The binder covered a surface near the C-terminus of its target, a gluconate 5-dehydrogenase/3-oxoacyl-[acyl-carrier protein] reductase from Pseudonocardiaceae. That surface comprised the enzyme's terminal strand and the helices and loops beside it. All structures and binding outcomes described here were computed, and none was measured experimentally.

Target sequence: MGSMDGKVALVTGAGSGVGIAVARMLDDEGATVAVLDGDSTGAELASRGLRRGMVVSADVSDPVQVDGAVRAVVDHFGRLDVLVTNTGGWDCGPAAAGSTMDITDEQWHEALGVRLDGTFYGTRAALRAMKGQGSGAIVTIVADCGHMAHHSAVEGAVRGFTAAVAGDVAPLGIRVGAVAPGCTDFLVPEDIAAAVLGLLGPDGAHLSGQTIKTRGTVA

Starting minibinder: MRYTIVEFYDRNGNLVGQVKAPEDAEDDDEVEASTPFKDGDDEIEVKVKFKYDKERGRYRIKSIKIERR

The binder had 69 residues, so all higher numbers below belong to the target. Its first strand paired with the target's strand, with backbone hydrogen bonds from Met1, Tyr3, Ile5, Glu7 and Tyr9 to Ala219, Thr217, Arg215, Lys213 and Thr211, respectively. Its fifth strand lay against the target's helices. Each step began from the working design, the best one found up to that point.

## Step 1: Positions 2, 28 and 36

Arg2Lys + Asp28Gly + Pro36Ile gave a predicted gain and became the working design. Lys2 rested against target Phe186, as arginine had, while positions 28 and 36 made no steady contact before or after. Elsewhere, Arg11 left Ala163, Phe37 left Gln210, and Asp39 lost its hydrogen bond to His206, so the contacts did not explain the gain. Removing proline from the third strand may have steadied the binder's sheet.

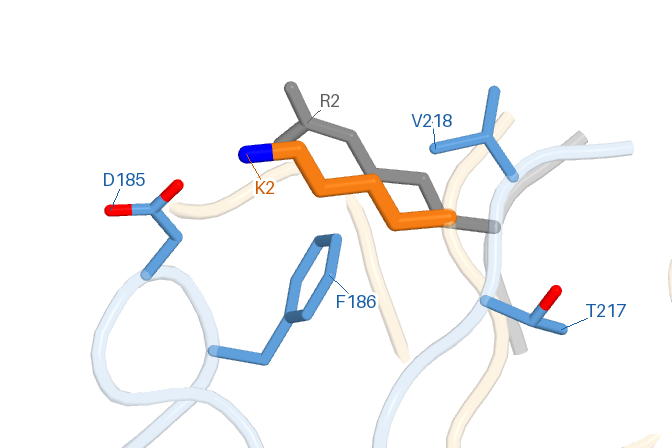
Arg2Lys, with the old side chain in gray, the new one in orange, and target Asp185, Phe186, Thr217 and Val218 in blue. The close-ups each come from a single predicted structure, whose polar contacts are dashed; some don't hold up in repeat predictions, and the text doesn't count them.

## Step 2: Positions 7 and 18

Glu7Trp + Gln18Trp was computed to be strongly unfavorable. Glu7 had formed a salt bridge with target Arg215, which Gln18 only grazed, and the variant could not be placed with confidence. Losing the charge pair and adding two bulky rings may both have contributed.

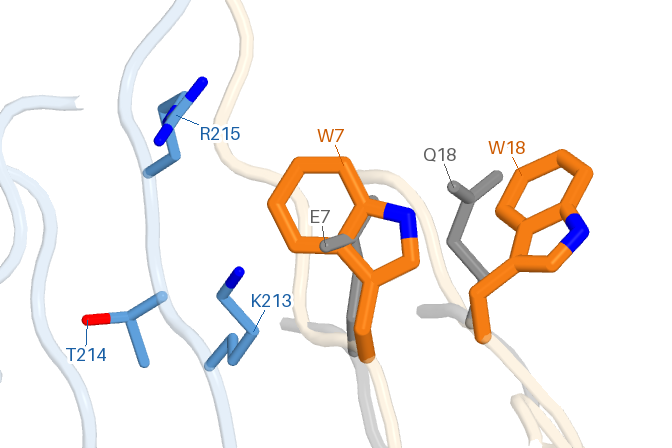
Glu7Trp + Gln18Trp beside target Lys213, Thr214 and Arg215.

## Step 3: Positions 6 and 18

Val6Arg + Gln18Tyr brought a large predicted loss, with no reliable binding arrangement. Val6 had only brushed target Ile212 and Lys213, and Gln18 was similarly peripheral, so lost contacts explained little. Perhaps a long, charged arginine fitted poorly where a compact valine had supported the pairing strand.

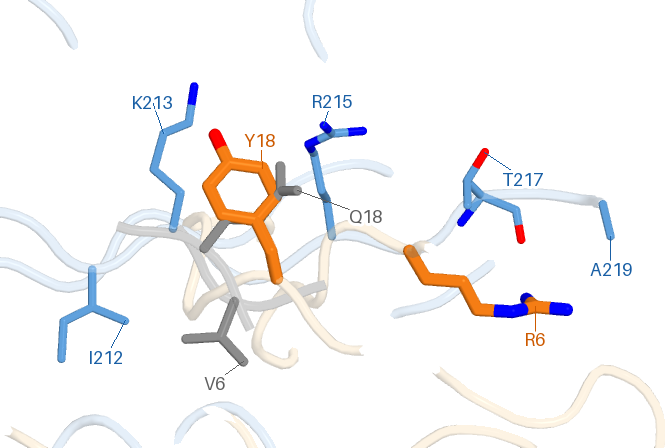
Val6Arg + Gln18Tyr laid onto the earlier design's pose, near target Ile212, Lys213 and Arg215.

## Step 4: Positions 37 and 63

For Phe37His + Ser63Gly, the result was a predicted loss and an uncertain placement. Phe37 had leaned on target Leu207, while Ser63 scarcely reached Ala194. Histidine is a more polar partner for leucine, and glycine tends to loosen a strand, so either could have been responsible.

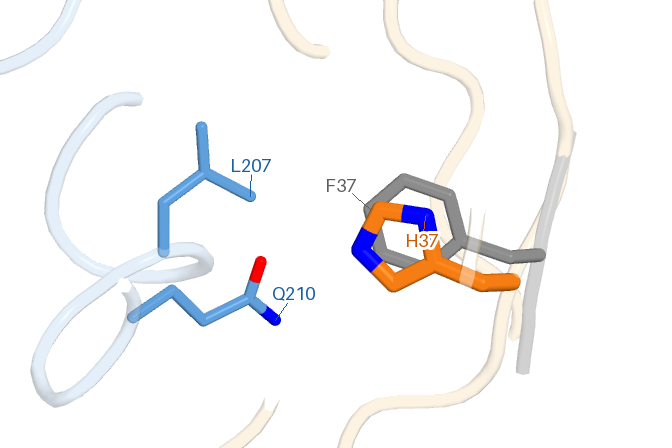
Phe37His with target Leu207 and Gln210.

## Step 5: Positions 23 and 66

Glu23Thr + Ile66Val was computed to be favorable and was carried forward. In the fifth strand, Val66 kept isoleucine's contacts with target Asp203 and Leu207 but gave up His206. Thr23, in a loop, came just within reach of Ala219, and Phe37 regained Gln210. The smaller valine may have sat more comfortably against the helix, though its effect was not isolated.

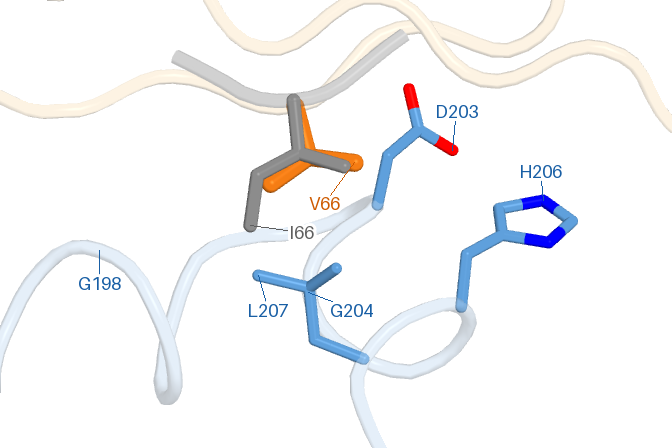
Ile66Val among target Gly198, Asp203, Gly204, His206 and Leu207.

## Step 6: Positions 11 and 18

Arg11Ala + Gln18Glu produced a predicted loss. Arg11, in the loop after the first strand, had by now been hydrogen bonding to the backbone of target Ser208 and lying against Gly209. Alanine touched Ala163 instead, and Glu18 remained at the fringe of Arg215. A contact gained between Ile61 and Thr214 apparently did not make up for the released loop.

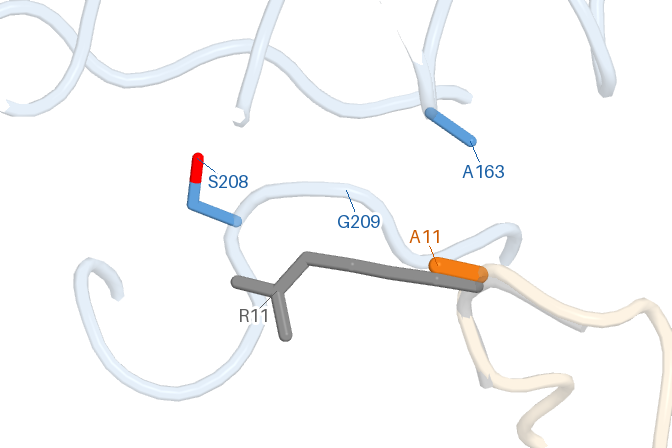
Arg11Ala with target Ala163, Ser208 and Gly209.

## Step 7: Positions 5, 8 and 61

Ile5Val + Phe8Pro + Ile61Thr led to a large predicted loss, and no dependable complex emerged. Ile5 had covered target Arg215 and Thr217, Phe8 had met Leu207 and Ile212, and Ile61 had sat on Asp191 and Ala194. All three substitutions reduced nonpolar surface, and proline, which lacks a backbone amide hydrogen, probably also disturbed the sheet.

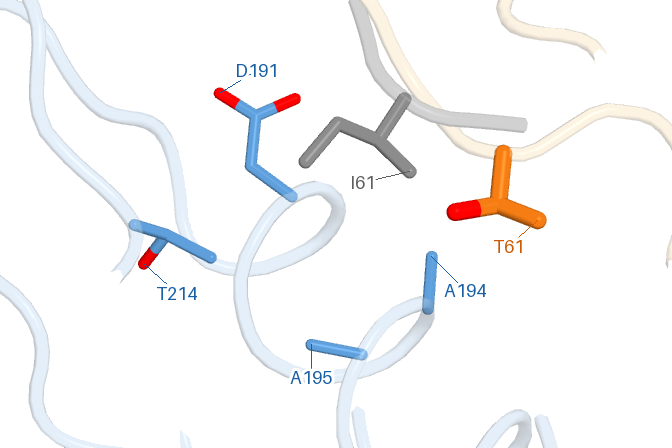
Ile61Thr superimposed on the earlier pose, with target Asp191, Ala194, Ala195 and Thr214.

## Step 8: Positions 3, 39 and 56

Tyr3Glu + Asp39Tyr + Arg56Met was computed to be highly unfavorable. Glu3 kept the backbone bond to target Thr217 but lost the ring's packing against Thr217 and Ala219, and Ile5 also slipped off Thr217. Tyr39 reached Gln210 and bonded to the backbone of Ser208 and Gly209, two residues that Arg11 now left. Met56 retained the Val188 contact. Backbone pairing seemed insufficient without side chains covering it.

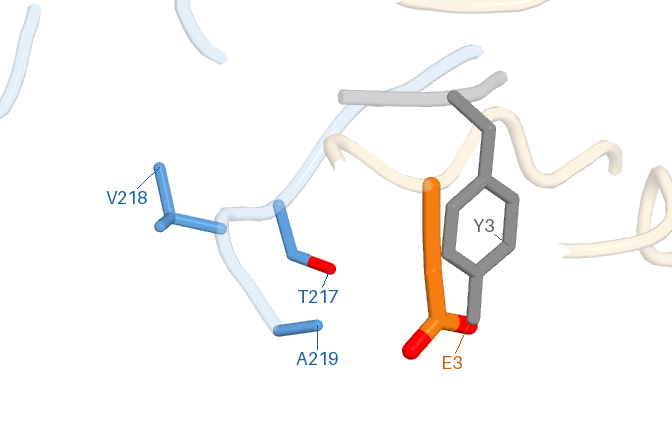
Tyr3Glu alongside target Thr217, Val218 and Ala219.

## Step 9: Positions 5, 61 and 68

With Ile5Lys + Ile61Ser + Arg68Gln came a large predicted loss, and the binder's position became unclear. The isoleucines had packed against the target's strand and helix, and Arg68 against His206. Polar replacements for both isoleucines plausibly undermined two parts of the interface at once, with Lys5 also bringing positive charge near Arg215.

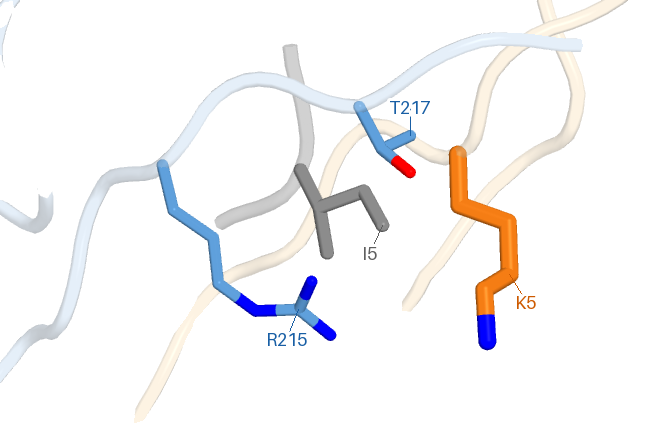
Ile5Lys placed on the earlier pose, next to target Arg215 and Thr217.

## Step 10: Positions 2 and 7

Lys2Glu + Glu7Pro was computed to be very unfavorable and yielded no trustworthy pose. Lys2 had touched target Phe186, while Glu7 had held Lys213 through its backbone and Arg215 through its charge. Proline can supply neither the amide hydrogen nor the charge, making broken strand pairing a likely cause.

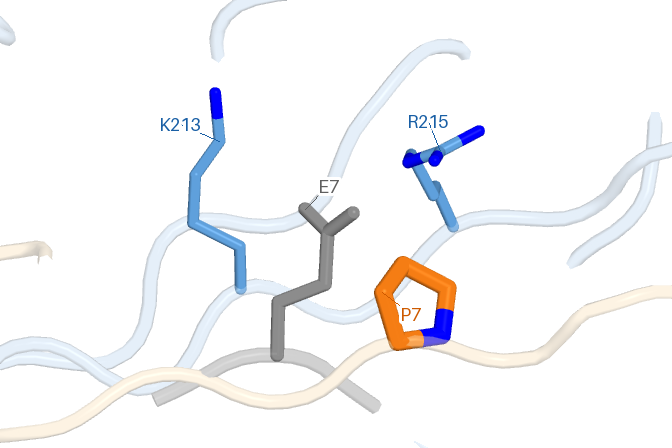
Glu7Pro overlaid on the earlier pose, opposite target Lys213 and Arg215.

## Step 11: Positions 1, 37 and 39

Met1His + Phe37Arg + Asp39Met incurred a large predicted loss, leaving the complex poorly defined. Met1 had bonded to target Ala219 through its backbone, and Asp39 hardly met His206. Phe37's packing on Leu207 was the clearest side-chain contact at stake, and arginine, like histidine earlier, probably suited that nonpolar spot poorly.

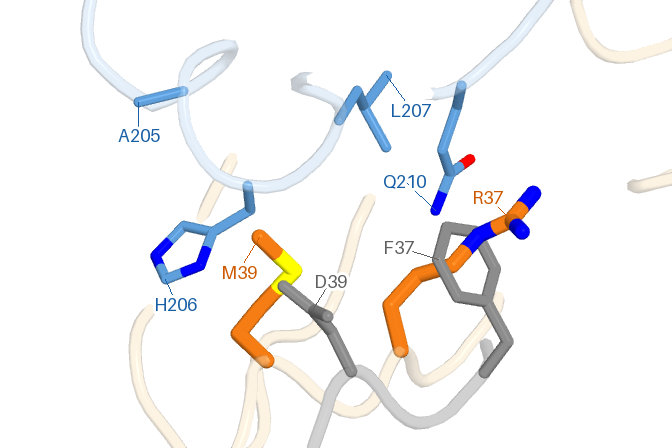
Phe37Arg + Asp39Met mapped onto the earlier pose, with target Ala205, His206, Leu207 and Gln210.

## Step 12: Positions 21 and 67

Ala21Leu + Glu67Arg yielded a predicted gain, and both entered the working design. Leu21 newly grazed target Ala219, while Arg67, like the glutamate before it, only skirted Asp203. A positive charge near that aspartate may have helped. The interface also shifted elsewhere: Thr4 settled against Asp191 and Thr214, Arg58 met Val188, and Phe37 left Gln210.

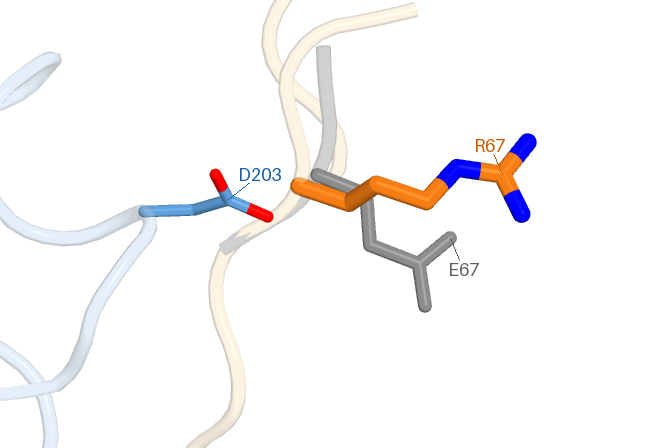
Glu67Arg near target Asp203.

## Step 13: Positions 4, 5 and 7

Thr4Val + Ile5Ala + Glu7Trp was computed to be strongly unfavorable. The backbone bonds at positions 5 and 7 survived, but Val4 lost threonine's hydrogen bond to target Asp191, and Ala5 no longer reached Thr217. Trp7 lay across Lys213 and Arg215 without a salt bridge. Ile64 also lifted from Ala194 and Gly198, and new contacts by Phe37, Arg58 and Arg68 evidently did not compensate.

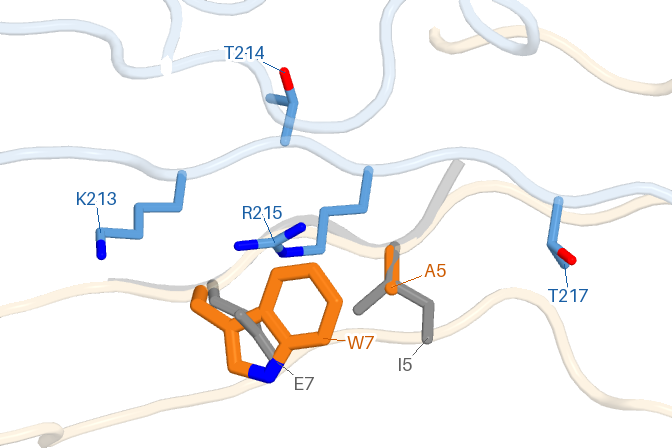
Ile5Ala + Glu7Trp facing target Lys213, Thr214, Arg215 and Thr217.

## Step 14: Positions 4 and 56

Thr4Glu + Arg56Leu gave a large predicted loss without a convincing placement. Thr4 had bonded to target Asp191, and Arg56 had touched Val188 and formed a salt bridge with Glu190. Adding a negative charge and removing a positive one probably made the binder a poor match for this acidic helix.

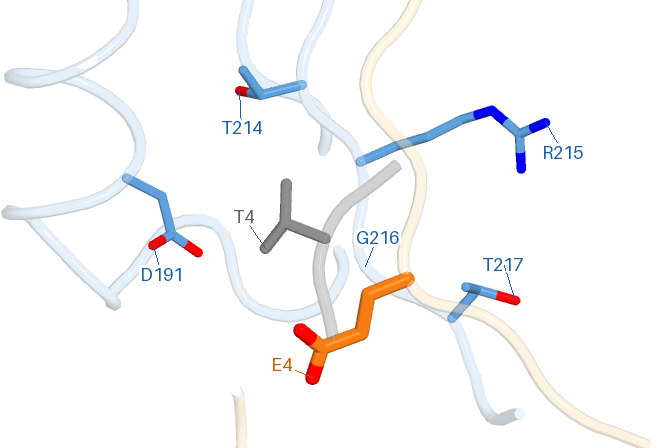
Thr4Glu set onto the earlier pose, with target Asp191 and Thr214 through Thr217.

## Step 15: Positions 2 and 9

Lys2Arg + Tyr9Ala was computed to be unfavorable. Arg2 restored a contact with target Phe186 that lysine had by then lost. Ala9 kept both the backbone bond to Thr211 and contact with Lys213, but Arg11 moved from Ser208 and Gly209 to Ala163, and Phe37 left Leu207. The tyrosine ring may have helped position this end of the interface.

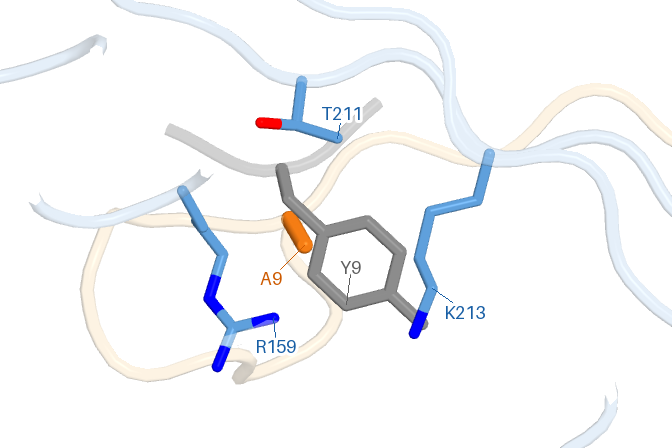
Tyr9Ala with target Arg159, Thr211 and Lys213.

## Step 16: Positions 8, 44 and 68

Phe8Trp + Ile44Val + Arg68Leu resulted in a large predicted loss, and the binding geometry was unresolved. Phe8 had fitted against target Leu207 and Ile212, while Ile44 and Arg68 both contacted His206. Tryptophan may have been too large for its site, or the shorter side chains may have uncovered the histidine.

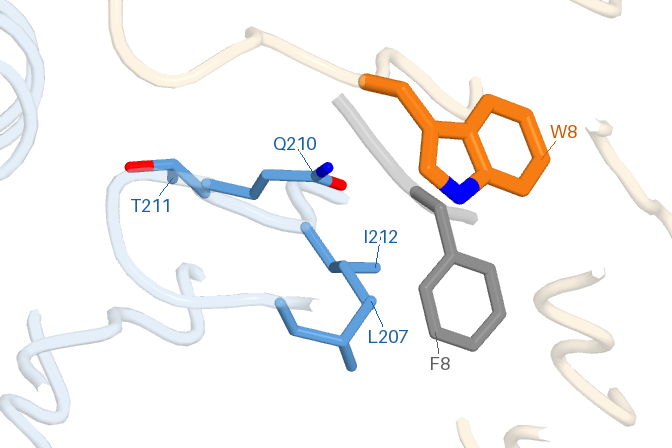
Phe8Trp beside target Leu207, Gln210, Thr211 and Ile212.

## Step 17: Positions 4 and 66

Thr4Glu + Val66Met was computed to be highly unfavorable, with no credible pose. Glutamate again replaced a hydrogen-bond partner of target Asp191 with a like charge. Val66 had nestled against Asp203, Gly204 and Leu207, where the longer methionine may have been crowded, but the two effects could not be separated.

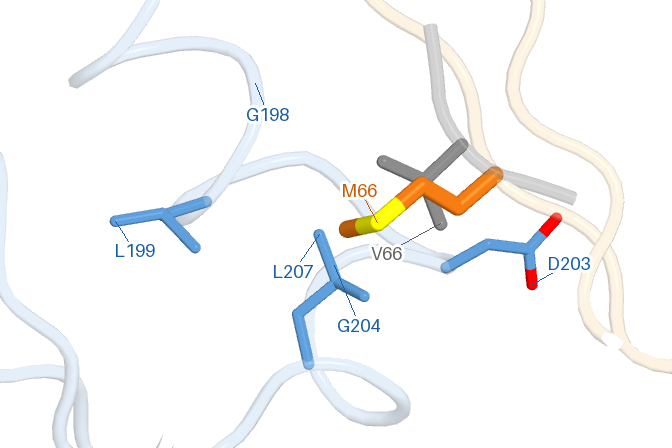
Val66Met laid onto the earlier pose, among target Gly198, Leu199, Asp203, Gly204 and Leu207.

## What the target wants from a binder

The best design carried Arg2Lys + Ala21Leu + Glu23Thr + Asp28Gly + Pro36Ile + Ile66Val + Glu67Arg, from steps 1, 5 and 12, which together amounted to a large predicted gain over the start.

Final sequence: MKYTIVEFYDRNGNLVGQVKLPTDAEDGDEVEASTIFKDGDDEIEVKVKFKYDKERGRYRIKSIKVRRR

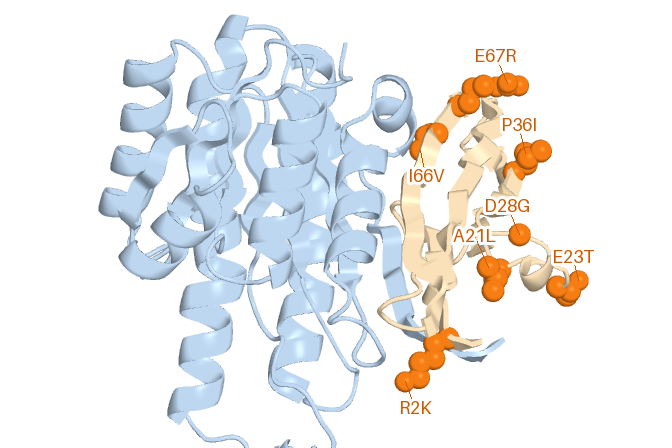
The whole final complex, with the target pale blue, the binder pale orange, and side chains that differ from the start as orange spheres.

Because substitutions always came in groups, preferences at single positions remain inferences. The predictions favored an unbroken first strand paired with target Thr211 through Ala219, with side chains to match: aromatic Tyr3 and Tyr9, a small hydrogen-bond donor at position 4 for Asp191, nonpolar Ile5 over Thr217, acidic Glu7 for Arg215, and Phe8 against Leu207 and Ile212.

Beside that strand, they favored nonpolar Phe37, Ile61 and a compact Val66 against the helices, Arg11 at the Ser208 loop, and positive charge facing Glu190 and Asp191, supplied by Arg56 and Arg58. They disfavored designs with proline in the pairing strand, glutamate at position 3 or 4, tryptophan at 7 or 8, or polar replacements at 5, 37 and 61. The predicted gains came from conservative or peripheral substitutions that left this central interface in place.